Student: The target is an acyl carrier protein from Ureaplasma: MDVRQTISKIAQQKKINLNQLVNEEANLKTLGIDSLAAMDLIVDIEDALNVRLSDEELVSIQTLGDLIKTFEKHV

The starting binder is a nanobody: QVQLVESGGGVVQAGGSLRLSCAASGSGYHIVEMAWYRQAPGNVRRLVAAIEVIFGDINYEDSVRGRFTISRDNAENTVSLQMNSLKPEDTAIYYCNVPAIRRKKKETYTSWGQGTQVTVSS

Predicted structure:
């Protein structure tokens, strides 16, 4: 399953604007995503990919690229 | 459910230091934030310091800024509060507070520790 496509699809369903993953260096906070919204998004991605991120992995996620790279390690 | 174990409270002279610790355990959730609250006799429970898990942002109550330091051990899901330059007005029961999101059901909930007494004598 393509992680980028999955993230894009889930973000669209949740009406979270990730700018179609164009700028992967963008910090999630500057995209208007607070910590609760980010965690809620992550839970949906975990469910869609049938994976679980550790707490150590969660703290590594600051940018959109971090989000993608972290999930790609599990697929 | 998140389970919390607090430690580190006690009695100290004004100007002294204490370090509080709170370890979170359990499964089936992601922690959103780890925080310390305190409640003095006859008062409501108030935020002292908080640290976000994902973004690492830290927030302090104004009266403790510069004296208290919150830190988190990511590997152990442990939050600590280093309390320096303690004052009698810091006397309170300190509670660990952990907002979390339950994975499969996406329920947000919060857990509280049992509280640990901090007493600052002049």

Numbering runs sequentially along each chain. How does the nanobody sit?

Tutor: Every structure and binding effect here is computed, not measured. In CDR1, H30 and V32 lie against target M39. In CDR2, F55 covers a patch around target L28 and A38, while D57 forms a salt bridge with target K29. In CDR3, I101 meets target M39 and V43, and R103 and K106 reach the acidic residues along that helix.

Student: The first mutant combines F55I and R103G. F55 touches target L28, K29, D34, S35 and A38; R103 pairs with target E46, close to the target's positive R52. Might this mutant be expected to bind more poorly?

Tutor: Yes, poorer binding is expected. I55 keeps only target K29 and D34, and glycine gives up the salt bridge. Either loss could be responsible, since the replacements come together.

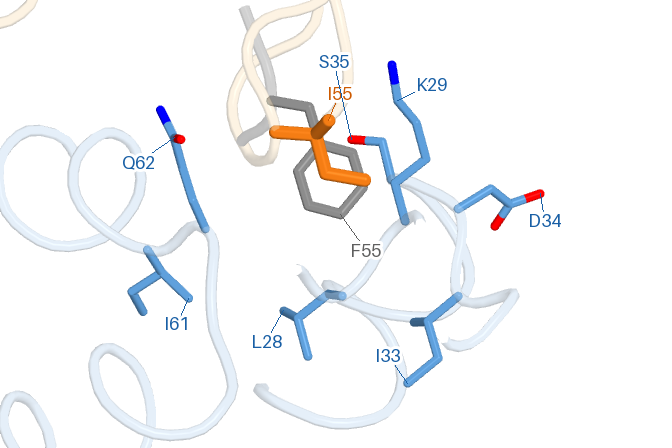
F55I near target L28, K29, D34 and S35, with the old side chain gray, the new one orange and target residues blue. Here and below, any dashes link polar atoms that lie close in one sampled model; some don't hold up in repeat predictions, and the text doesn't count them.

Student: K106 makes salt bridges with target D40 and D44, near target K14. Would K106N likely compromise the binder's hold?

Tutor: Unlikely; the predicted hold stays about the same. N106 hydrogen-bonds to both aspartates and brings no positive charge near target K14, which may offset the lost bridges.

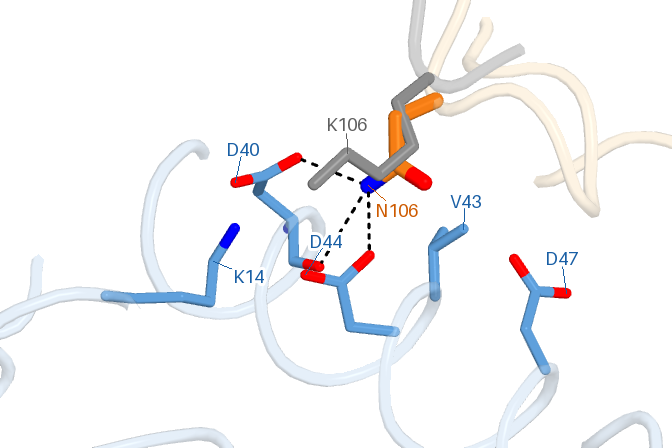
K106N beside target K14, D40, V43 and D44.

Student: V53 only grazes target V59. Should V53A be avoided?

Tutor: Not necessarily; it is predicted to be neutral. A53 just brushes target M39 and V59, so trimming the valine probably costs little. Binder E52 and I54 gain contacts without a net benefit, and the starting design remains the running best.

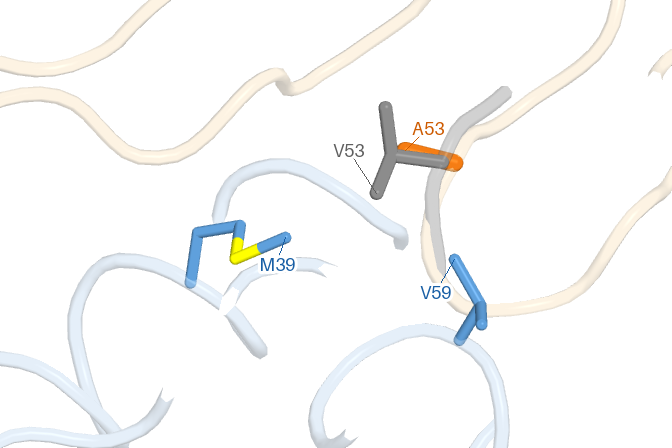
V53A with target M39 and V59.

Student: H30 rests against target M39, E46 and L58, hydrogen-bonding to that glutamate. Might the H30R mutant bind more poorly?

Tutor: No; it is predicted to bind better and becomes the running best. R30 lies along target M39, V43 and L58, forms salt bridges with target E46 and D55, and hydrogen-bonds to the backbone of target L53. Some contacts shift elsewhere, but arginine plausibly suits this site because its long stem crosses nonpolar surface while its charged tip reaches two acids.

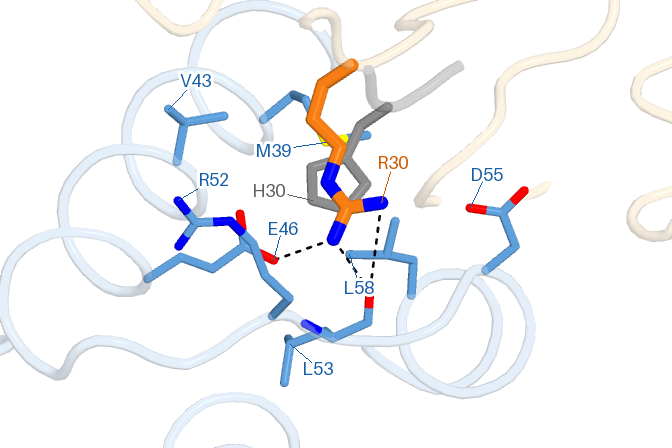
H30R among target M39, V43, E46, L53, D55 and L58.

Student: F55 still covers its patch, and now makes a backbone hydrogen bond to target Q62. Would F55Y likely compromise the hold?

Tutor: Unlikely; the modelled hold is similar, so phenylalanine stays. Y55 keeps most of the patch and bonds to the backbone of target I33, but loses target A38 and Q62. It looks like an even trade between aromatic rings.

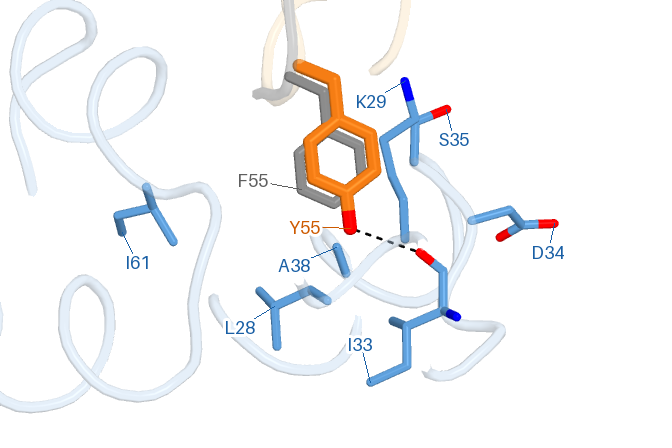
F55Y against target L28, K29, I33, D34 and S35.

Student: G56 has no lasting contact with the target. Should G56Q be avoided?

Tutor: No, it boosts predicted binding and joins H30R in the running best. Q56 reaches target V59, while binder I54 and N74 each lose a contact. The added side chain may help directly, or replacing flexible glycine may steady the loop.

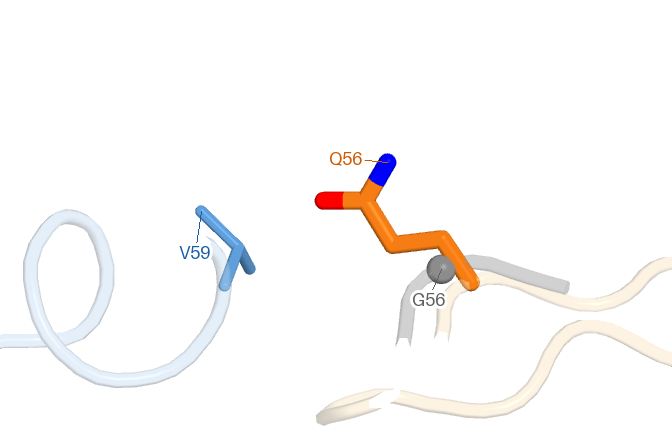
G56Q next to target V59.

Student: The F55 ring sits on target L28, K29, D34, S35 and A38. Might the F55K mutant be expected to bind more poorly?

Tutor: Yes, far poorer binding is expected. K55 keeps target K29 and D34 and bonds to the backbone of target I33, but loses the rest of the patch. Binder R72 also loses a salt bridge with target D55. A thin, charged chain probably cannot replace a broad ring, especially beside another lysine.

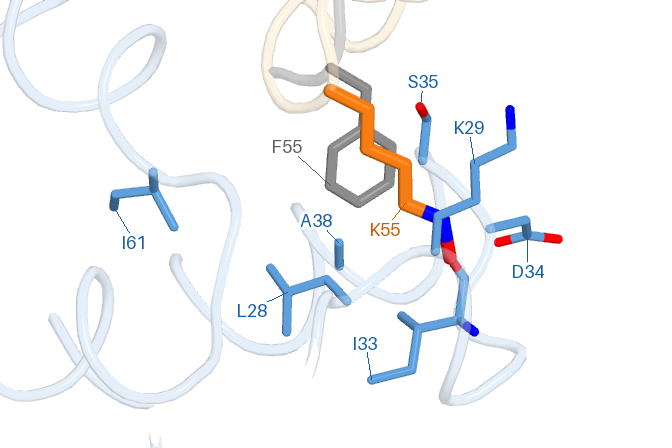
F55K near target L28, K29, I33, D34 and A38.

Student: In the running best, V53 leans on target M39. Would V53G likely loosen the hold?

Tutor: Unlikely; the computed hold hardly changes, and valine stays. G53 only skims target S35, and R30 loses its bridge to target D55. New backbone hydrogen bonds from binder I31 and I54 may compensate.

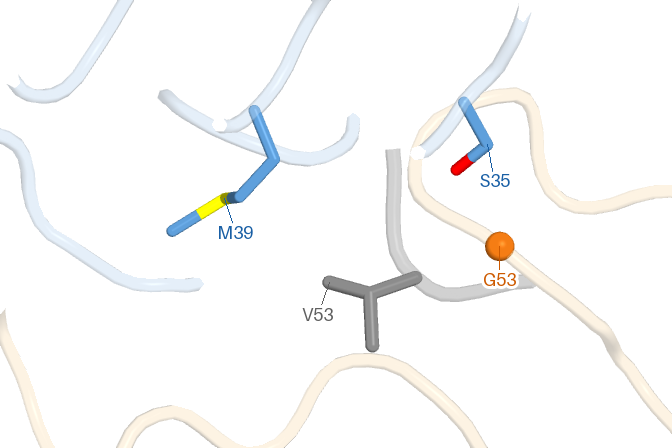
V53G with target S35 and M39.

Student: R30 bridges target E46 and D55 and bonds to the backbone of target L53. Should R30W be avoided?

Tutor: Yes, predicted binding drops. W30 spreads over target M39, I42, V43, E46, L53 and L58 and hydrogen-bonds to target D55, but both salt bridges disappear. Wider packing apparently cannot make up for the positive charge.

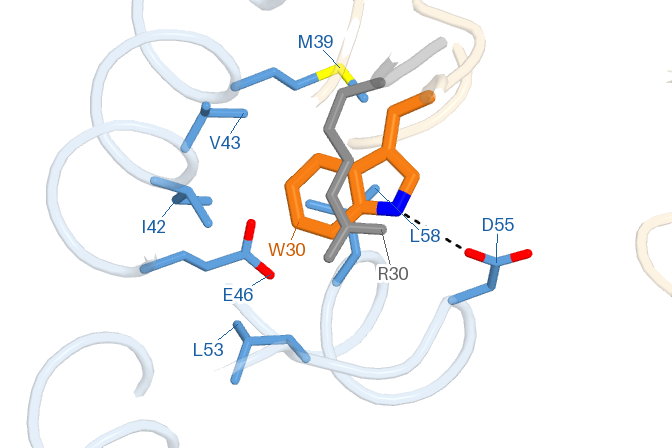
R30W among target M39, I42, E46, D55 and L58.

Student: Next come F55W and R103H together. F55 occupies its usual patch; R103 now bridges target E46 and D47 and touches target V43 and R52. Might this mutant bind more poorly?

Tutor: No; it is expected to bind better, and both replacements enter the running best. W55 keeps the whole patch and adds a hydrogen bond to the backbone of target I33. H103 hydrogen-bonds to target E46, D47 and R52 and, being mostly uncharged, probably eases repulsion from that arginine. Binder I101 and K104 also gain contacts. Neither replacement can be credited alone.

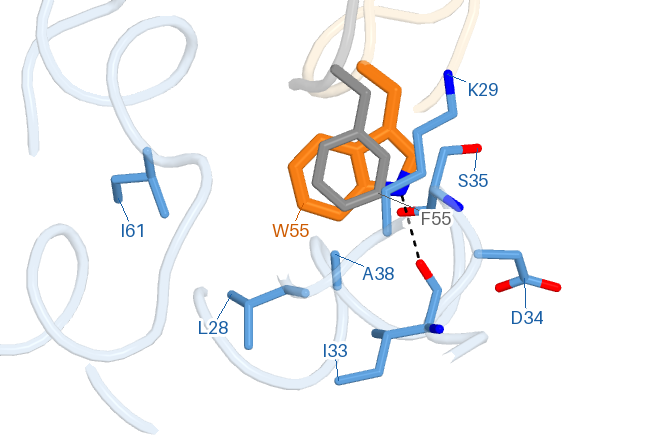
F55W against target L28, K29, I33, S35 and A38.

Student: K104 bonds through its backbone to target D47, near target R52, and K106 bridges target D44. Would K104R with K106N likely compromise the hold?

Tutor: Unlikely; the predicted hold is much the same, so neither is kept. R104 adds a salt bridge with target D47 and a hydrogen bond to target N50. However, N106 makes only a hydrogen bond to target D44, and binder H103 loses contacts, so the changes may cancel.

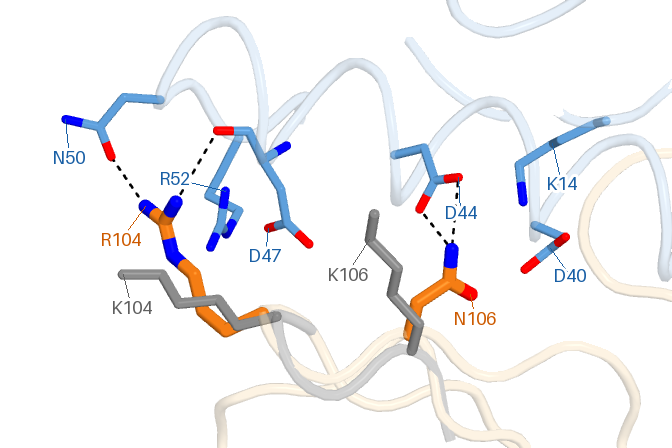
K104R and K106N near target D44, D47, N50 and R52.

Student: And K104R alone, where the lysine's backbone bonds to target D47? Should that be avoided?

Tutor: Not necessarily; it is modelled as neutral, and lysine stays. R104 adds contacts with target D47 and N50 but remains near the like charge of target R52. The extra contacts bring no evident benefit.

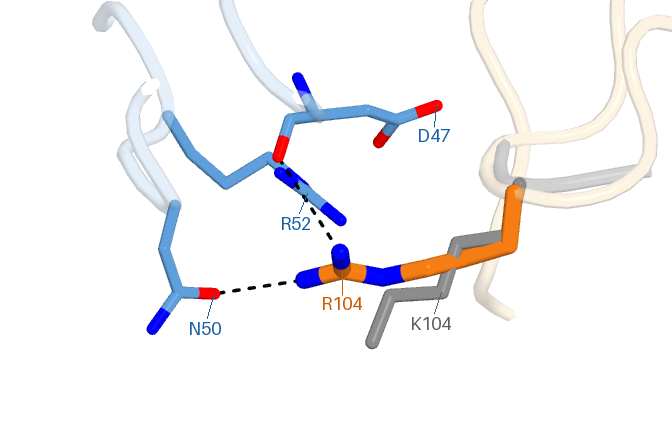
K104R beside target D47, N50 and R52.

Student: Binder Y29 makes no consistent target contact. Might the Y29F mutant bind more poorly?

Tutor: No; binding is expected to be similar. F29 also stays off the target, so the hydroxyl probably matters little. The running best is unchanged.

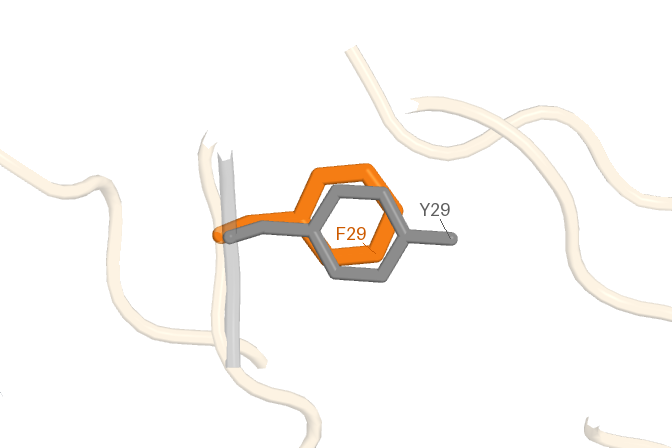
Y29F, with no target residue close enough to draw.

Student: K106 rests on target D44 and pairs with its charge. Would K106N alone likely weaken the current running best?

Tutor: Unlikely; the computed hold again stays level, and lysine is retained. This time N106 scarcely reaches target K14, D40 and D44, which suggests that the salt bridge is dispensable.

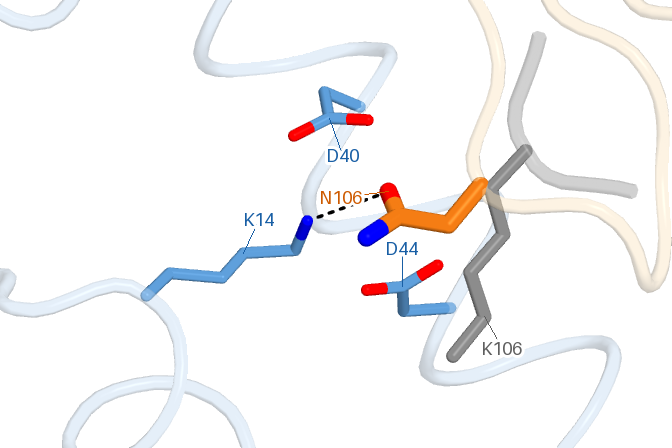
K106N with target K14, D40 and D44.

Student: Binder I31 makes only glancing contact with target M39. Should I31T be avoided?

Tutor: Not necessarily; the prediction is neutral, and it is not carried forward. T31 touches that methionine just as lightly, so its polarity probably has little effect on the interface.

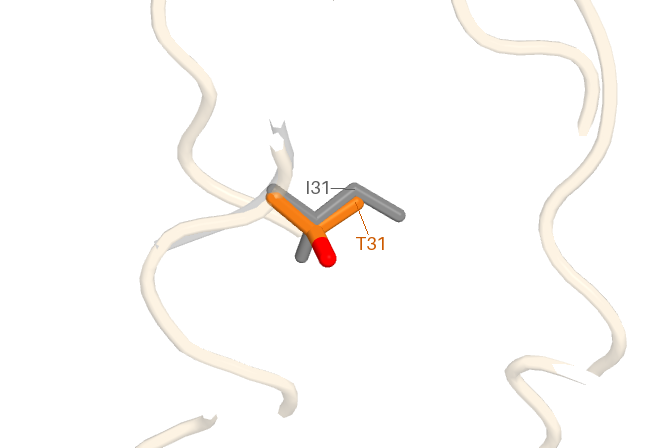
I31T, with no target residue near enough to show.

Student: Binder Y109 has no stable contact with the target. Might the Y109T mutant be expected to bind more poorly?

Tutor: No; similar binding is predicted, and tyrosine stays. T109 does not engage the target either, which probably explains why the ring can be spared.

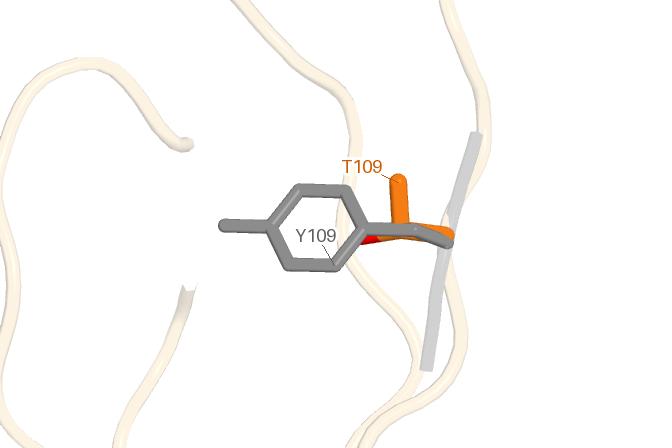
Y109T, with no target residue within drawing range.

Student: Which design comes out best overall?

Tutor: The one carrying H30R, F55W, G56Q and R103H. It is predicted to bind far better than the start, with a confidently modelled interface. Its sequence is: QVQLVESGGGVVQAGGSLRLSCAASGSGYRIVEMAWYRQAPGNVRRLVAAIEVIWQDINYEDSVRGRFTISRDNAENTVSLQMNSLKPEDTAIYYCNVPAIRHKKKETYTSWGQGTQVTVSS

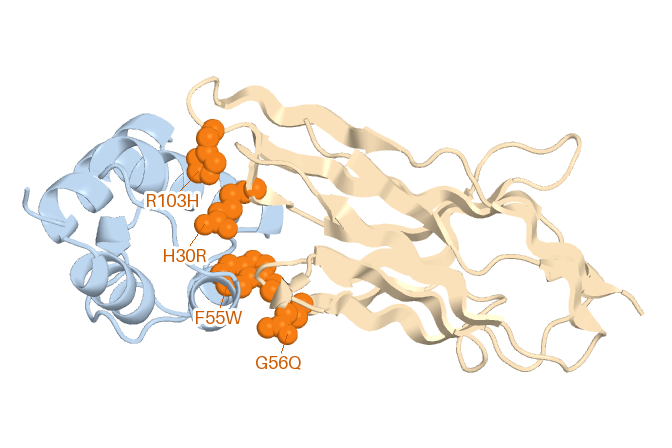
The final complex, with the target pale blue, the binder pale orange and side chains that differ from the start as orange spheres.

Student: So what does this target want from a binder?

Tutor: The predictions favor nonpolar cover around target L36, M39 and V43, supplied by binder V32, V53 and I101, flanked by two anchors. At binder position 30 they favor arginine, which reaches target E46 and D55, over histidine or tryptophan. At binder position 55 they favor an aromatic ring across the patch around target L28 and S35: phenylalanine and tyrosine fare alike, and tryptophan does better when paired with histidine at 103, beside target R52.

They also favor glutamine over glycine at binder position 56, although its contact with target V59 does not persist in the final model, leaving the reason uncertain. Binder positions 29, 31, 53, 104, 106 and 109 tolerate the replacements tried. The predictions argue against tryptophan at 30, against F55I combined with R103G, and most strongly against lysine at 55.